Nanobody variants against a DUF371 domain-containing protein

The target was a DUF371 domain-containing protein from Natrialbaceae, possibly one domain of a longer chain. The site combined a short helical stretch, a strand and several loops. All structures and effects were computed, with variants judged by interface scores and never tested experimentally.

Target sequence: MDEVIRARGHENVTAEHASTFEVTTDDYLTPAGDCILAIEADRAPADFDPDFVDACRDADATITVEIEAGGHSDSVTGRGDPDLEFTNERSAVGRTSDYIDDRTILNGAAFAAEGFDRDLVAALADGAEATVTISVDAE

Starting nanobody: QVQLQESGGGLVQPGGSLRLSCAASGSTSSIYIMGWYRQAPGKQRELVAAILSDGRATYADSVKGRFTISRDNAKNTVYLQMNSLKPEDTAVYYCTAVDKALNVLYWGQGTQVTVSS

Folding the sequences together gives this model.
């Protein structure tokens, strides 16, 4: 089961945060936002299909986030959790930890913003259009 | 596939120093991020520091200026130099390693650090 977000990079994308990564509907990014990979997302967690959300609300679920921009792609895998909310209307956040707020779409991610391929990050820093695909495998 | 062995924890007075070490063994060819998390009783496990194979390092705000992470890529070993220790630093410290090819985060068994008068 997949959910797709269309977004774009920004000149201030650095992707240097060690414990989180984020895709946001915001139309701005400052250098302080070092977890943010893409802005102007056309969808947020609150927009996701209920069946997709239900599949993610399982501690045994495997969730994969793939980002493609500028002819480059990379992906990170984490886990679902029964406590994931999918109620935030602004941002989707992946975390290496088990902390959950209303932005969190996966926990136990293998890596965060700093771990994404640097050629992909450079394309995002050039402002490339981005496709974010969130997949859940409940079995 | 990857085993992480921490060492260097212990009891220290406030203002003291400790150096943690963690050696990775097994299938280590794809490890590109190593790091340290900590968990105090009743709290969530939190990132302390991480270092990539190219030397880029990041730190939690609570430890910046006091802790230094380093790694020896030839030995697949990560170090955490902890200076100016405070009681709030008391926690179990866990070594981590990321294998990007397998999309896996490995955890050590943890080493106790206690900062107490």
């Amino acid at each position: 089961m997949d959910e797709v977000i269309r977004a774009r990079g920004h000149e201030n994308v650095t992707a240097e945060h060690a414990s989180t990564f984020e895709v946001t509907t915001d139309d701005y990014l400052t250098p302080a936002g070092d977890c943010i990979l893409a802005i102007e997302a056309d969808r947020a967690p609150a927009d996701f299909d209920p069946d997709f959300v239900d599949a993610c609300r399982d501690a045994d679920a495997t969730i994969t986030v793939e980002i493609e921009a500028g002819g480059h792609s990379d992906s990170v895998t984490g886990r679902g959790d029964p406590d994931l909310e999918f109620t935030n209307e602004r941002s989707a956040v992946g975390r290496t930890s088990d902390y959950i707020d209303d932005r969190t779409i996966l926990n136990g991610a293998a890596f965060a913003a700093e771990g994404f391929d640097r050629d992909l990050v450079a394309a995002l820093a050039d402002g490339a259009e981005a496709t974010v695909t969130i997949s859940v495998d409940a079995e | 596939q990857v085993q992480l062995q921490e060492s260097g924890g212990g009891l220290v007075q406030p203002g003291g120093s400790l150096r943690l070490s963690c050696a990775a063994s097994g299938s280590t060819s794809s490890i590109y991020i190593m790091g340290w998390y900590r968990q105090a009783p009743g709290k969530q496990r939190e990132l302390v520091a991480a270092i990539l194979s190219d030397g880029r390092a990041t730190y939690a705000d609570s430890v910046k200026g006091r802790f230094t992470i380093s790694r020896d890529n030839a030995k697949n070993t990560v170090y955490l130099q902890m200076n100016s220790l405070k009681p709030e630093d008391t926690a179990v410290y866990y070594c981590t390693a990321v294998d990007k090819a397998l999309n896996v985060l490995y955890w050590g068994q943890g080493t106790q650090v206690t900062v107490s008068s």

Numbering ran sequentially along each chain, without an antibody scheme. The target's helix contributed E114, G115 and R118, its strand D74 to T77, and its loops residues including E16, A18, S19, T96, A110 and F111. The nanobody's CDR1 and CDR2 lay against the helix, CDR3 reached the strand and the A110 loop, and the framework met A18, S19 and T96. Each variant was built on and compared with the working design, the best up to that point.

T58→S in CDR2 was superior by the score and became the working design. Threonine had only grazed target E16, A18 and E114, whereas serine hydrogen-bonded to E114, and binder R56 gained a bond to that residue's backbone. Losing the methyl group may have let the hydroxyl turn toward the glutamate.

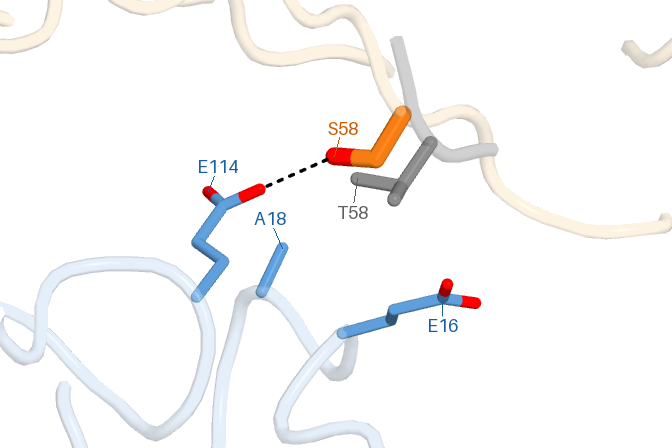
T58→S near target E16, A18 and E114, with the old side chain gray, the new one orange and the target residues blue. Throughout, dashed lines are the polar contacts of just the one model drawn; the description keeps to bonds found in a majority of the models.

With R56→Y + V104→T, computed binding fell sharply. In CDR2, arginine had bonded to the target's E114 backbone and rested against R118 despite their like charges; tyrosine instead packed on and hydrogen-bonded to E16. Binder Y32 also lost its bond to the target's G115 backbone. Position 104 in CDR3 only brushed target A110 either way, making position 56 the likelier, though unproven, cause.

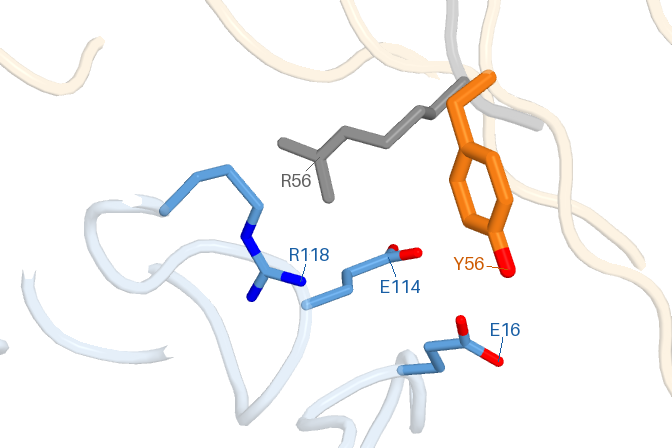
R56→Y with target E16, E114 and R118.

S58→G + K100→D was far inferior by the score and yielded no reliable pose. Serine's bond to target E114 was forfeited, as was the CDR3 lysine, which had formed a salt bridge with target D74, packed on F111 and bonded to the G115 backbone. Aspartate might be repelled by D74, but the two changes were not tested separately.

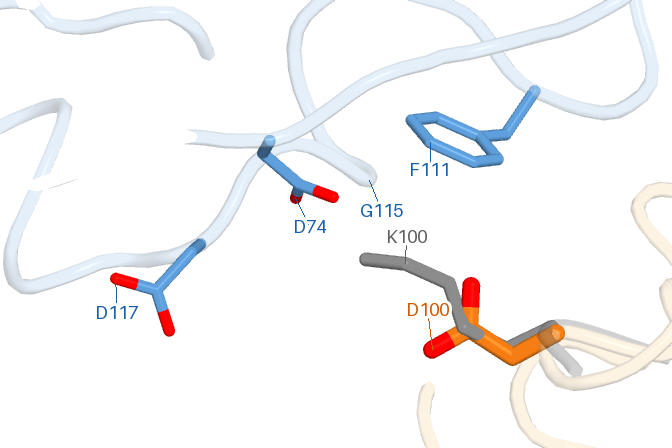
K100→D laid onto the earlier design's pose, with target D74, F111, G115 and D117.

Computed binding dropped steeply for S58→K + L105→P. Lysine exchanged the bond to target E114 for a salt bridge with E16 and packing on E16 and A18, while framework L47 lost contact with target S19. Proline in CDR3 packed on target A110 as leucine had, but may have strained the backbone. The new salt bridge did not rescue the pair.

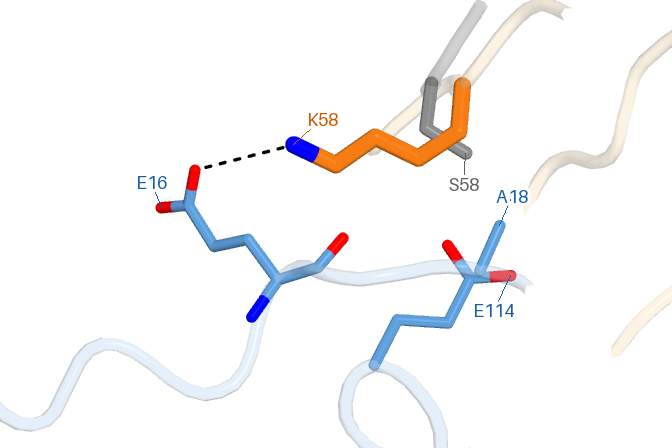
S58→K with target E16, A18 and E114.

L105→I left the score essentially level and was not kept. Both isomers packed on target A110, which apparently accepted either branching pattern.

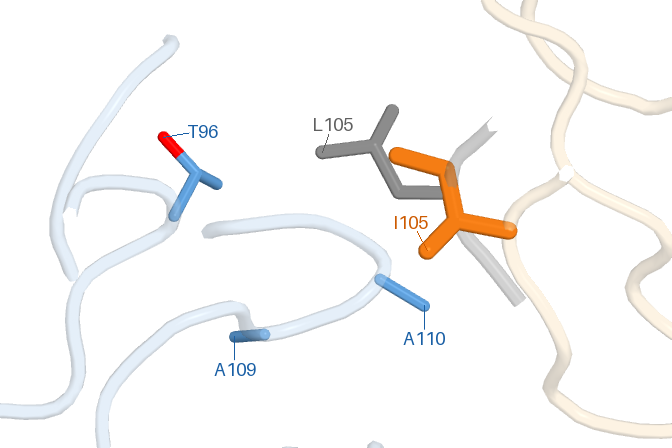
L105→I with target T96, A109 and A110.

R56→H was inferior by the score. Histidine only skimmed target E16 and E114, giving up arginine's backbone bond to E114 and its packing on R118. A shorter, mostly neutral side chain seemed a poor match for this acidic patch.

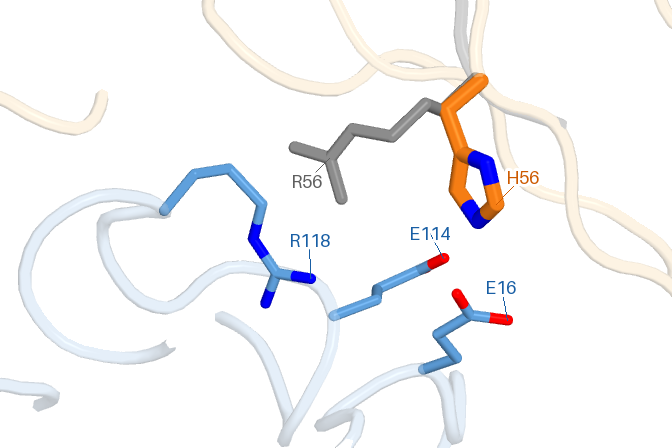
R56→H with target E16, E114 and R118.

L105→R raised computed binding and entered the working design. Arginine preserved leucine's packing on target A110 and added a hydrogen bond to its backbone. Its hydrocarbon stem and polar tip plausibly let it serve both purposes.

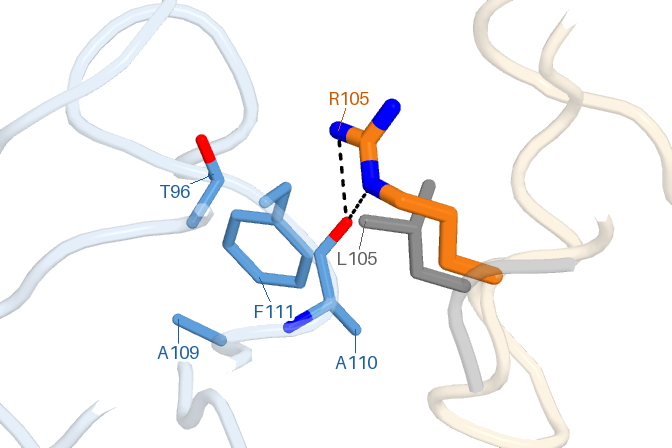
L105→R with target T96, A109, A110 and F111.

Computed binding went down with R56→N. Asparagine, short and uncharged, made no lasting contact where arginine had reached target E114 and R118. Binder I33 began packing on E114, evidently without making up the loss.

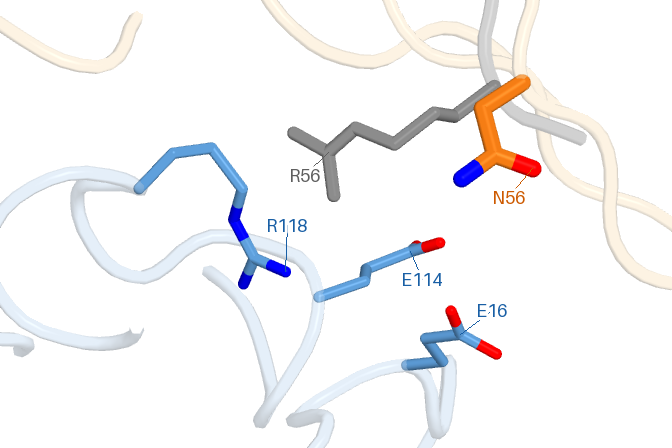
R56→N with target E16, E114 and R118.

I33→D in CDR1 proved far inferior by the score, and no dependable pose emerged. Isoleucine had made only glancing contact with target F111, E114 and G115, so lost contacts alone hardly explained the drop. Placing a carboxylate near E114 may have been the larger cost.

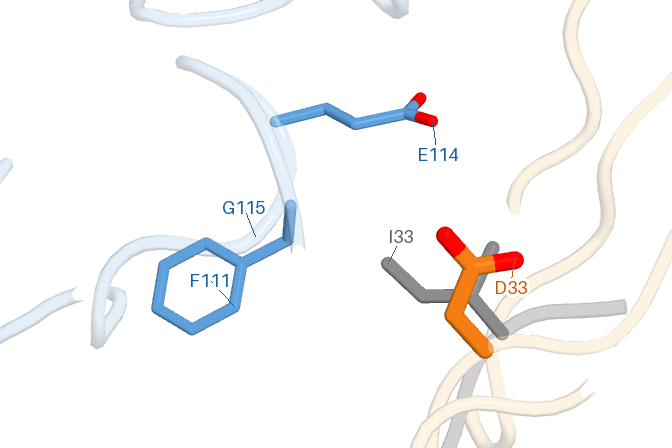
I33→D with target F111, E114 and G115.

L52→G in CDR2 sent computed binding far down. Leucine had packed on target E114, and glycine held no stable contact, although binder I33 moved against the glutamate. The change probably removed useful nonpolar cover and may also have loosened the loop.

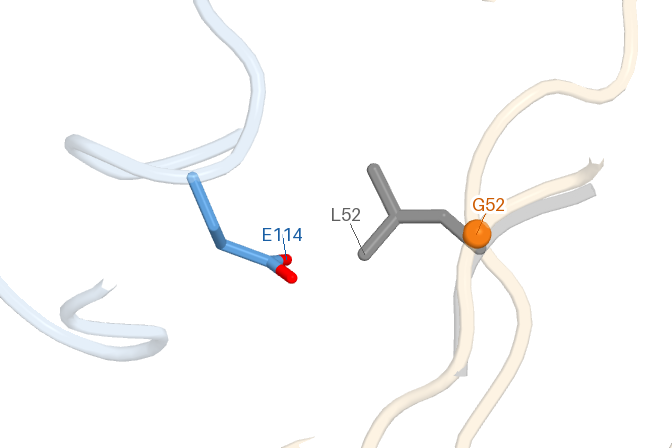
L52→G with target E114.

R56→K scored about even, so arginine stayed. Lysine traded the contacts with target E114 and R118 for packing and a salt bridge with E16, while binder I33 gained packing on E114 and binder V98 on F111. Set beside histidine and asparagine, this suggested that length and positive charge mattered more than the exact partner.

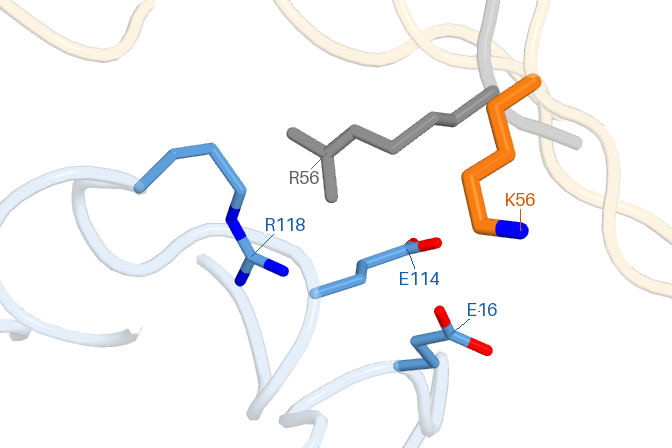
R56→K with target E16, E114 and R118.

By the score, S58→Y + K100→L was greatly inferior, and it could not be placed with confidence. Tyrosine put a bulky ring where serine had bonded to target E114, and leucine could reproduce neither lysine's salt bridge with D74 nor its bond to G115. Either change could have been responsible.

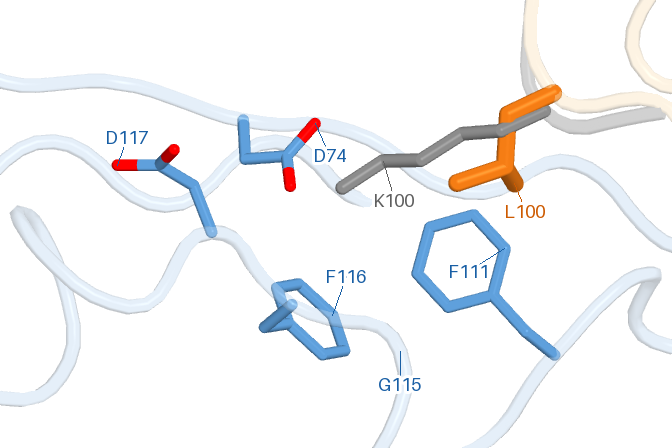
K100→L laid onto the earlier design's pose, with target D74, F111, G115, F116 and D117.

V98→L in CDR3 lowered computed binding markedly. Leucine packed on target F111 in addition to valine's partner A110, and binder I33 gained packing on E114. However, binder R56 lost its bond to the target's E114 backbone, and framework Q44 lost contact with target Y99. The extra bulk may have shifted the whole nanobody.

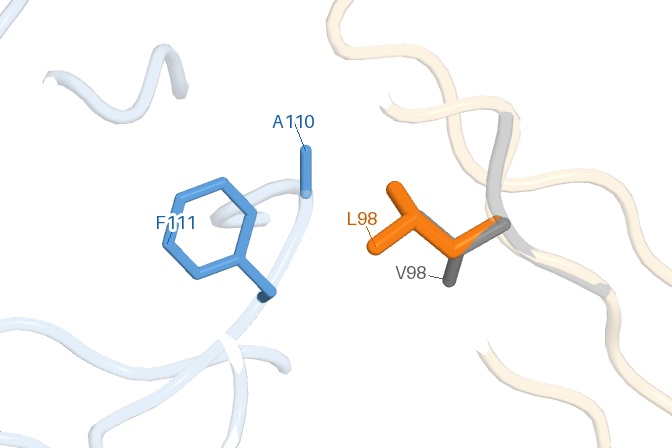
V98→L with target A110 and F111.

Y32→Q + V98→S was superior by the score, and both changes were carried forward. Glutamine in CDR1 retained tyrosine's packing on target G115 and bonded to its backbone, while serine replaced valine's packing on A110 with a backbone hydrogen bond. Binder I33 also gained packing on target E114, and binder R105 on T96. Smaller polar residues seemed to suit this exposed backbone, though neither could be credited alone.

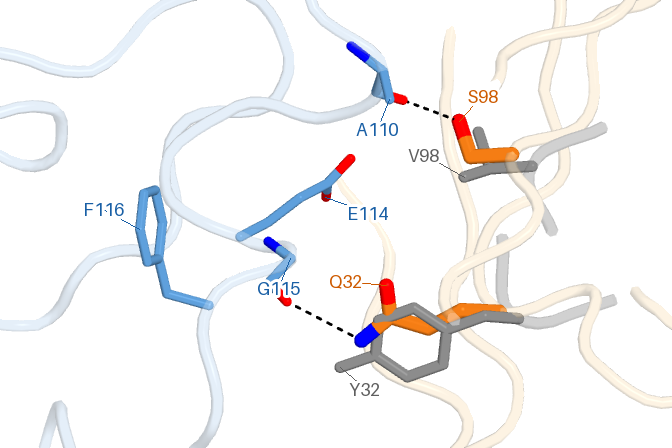
Y32→Q + V98→S with target A110, E114, G115 and F116.

Under R56→L, computed binding plunged and no reliable pose remained. In the working design, arginine now formed a salt bridge with target E16 while still lying against R118. Leucine removed the repulsion from R118 but also the attraction to E16, which appeared to matter more.

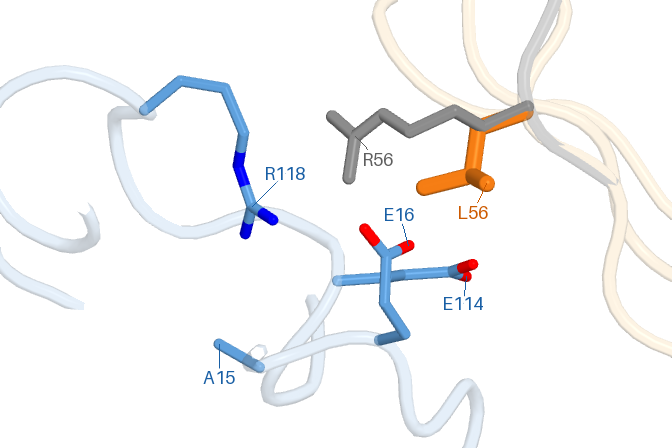
R56→L laid onto the earlier design's pose, with target A15, E16, E114 and R118.

R56→M + N103→W came out far inferior by the score, again without a trustworthy pose. Methionine offered length but no charge for target E16. The CDR3 asparagine had bonded to the backbone of target S75 and T77 and packed on V76 and T77, a close fit that tryptophan might disrupt. Their separate effects remained unknown.

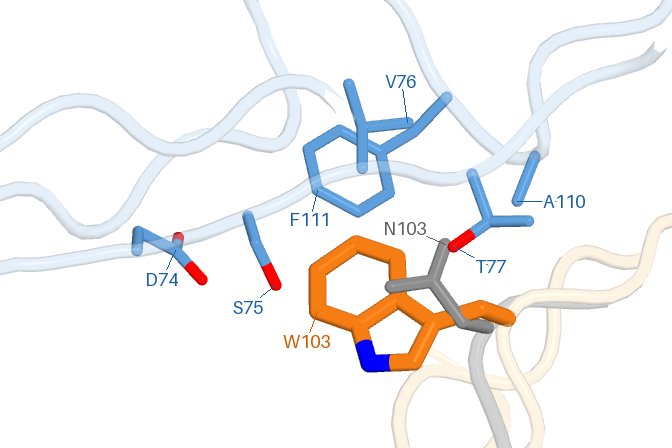
N103→W laid onto the earlier design's pose, with target D74, S75, V76, T77, A110 and F111.

R105→F brought a large decline in computed binding. Phenylalanine still packed on target T96 and A110 but lacked arginine's backbone bond. Binder Q32 lost its bond to G115, R56 its salt bridge with E16, and N103 its bond to S75, despite new packing of binder Y37 on S19 and N103 on A110. The rigid ring may have displaced the interface.

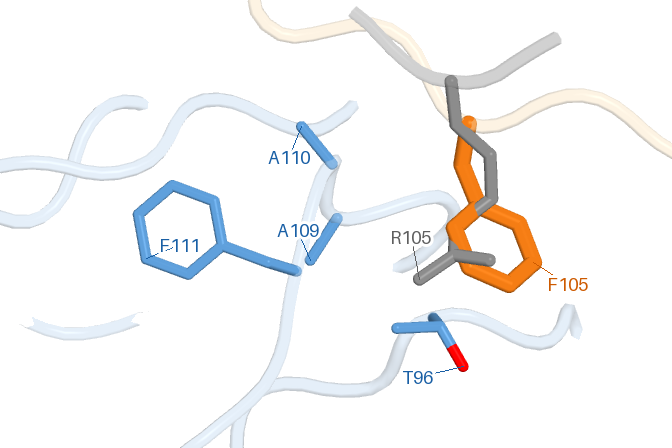
R105→F with target T96, A109, A110 and F111.

A50→N in CDR2 made no appreciable difference to the score and was not adopted. Alanine had scarcely reached target A18 and E114, whereas asparagine hydrogen-bonded to the A18 backbone and to E114. The contacts did not explain why these bonds brought no gain.

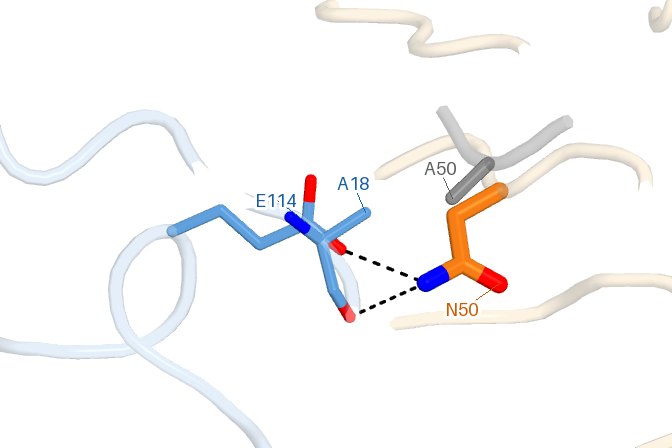
A50→N with target A18 and E114.

The best design overall carried Y32→Q + T58→S + V98→S + L105→R. It was far superior to the start by the score, and its interface was predicted with confidence.

Final nanobody: QVQLQESGGGLVQPGGSLRLSCAASGSTSSIQIMGWYRQAPGKQRELVAAILSDGRASYADSVKGRFTISRDNAKNTVYLQMNSLKPEDTAVYYCTASDKALNVRYWGQGTQVTVSS

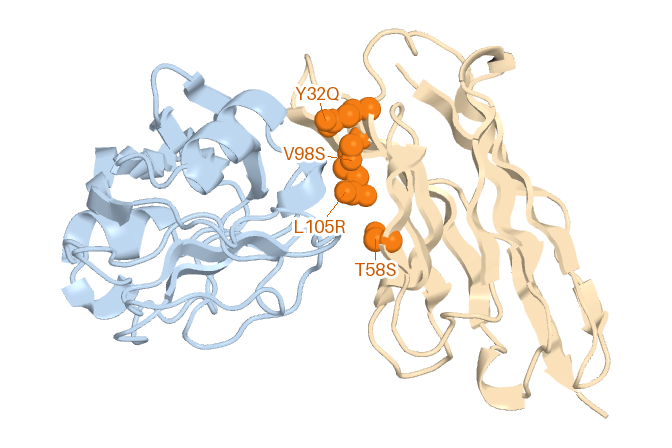
The final complex, with the target pale blue, the nanobody pale orange and the side chains that differ from the start as orange spheres.

The predictions favored a binder that offered hydrogen bonds to the target's backbone and positive charge to its acidic residues. Binder position 56 needed a long cation, arginine or lysine, near target E16 and E114. Around E114, the models preferred leucine at binder position 52 to glycine, isoleucine at 33 to aspartate, and serine at 58 to threonine, although serine's bond was not a firm feature of the final interface. At the target's A110 and G115 backbone, they favored R105 and the pair Q32 and S98.

Binder K100 and N103 held the target strand in the models and looked worth preserving, though they were only ever replaced alongside other changes. Framework Y37 and L47, never varied, met target T96 and A18. The predictions argued against uncharged residues at 56, an acid at 33, glycine at 52, more bulk at 98 and an aromatic ring at 105. Added contacts were favored only when the rest of the interface stayed in place, and even then did not assure a gain.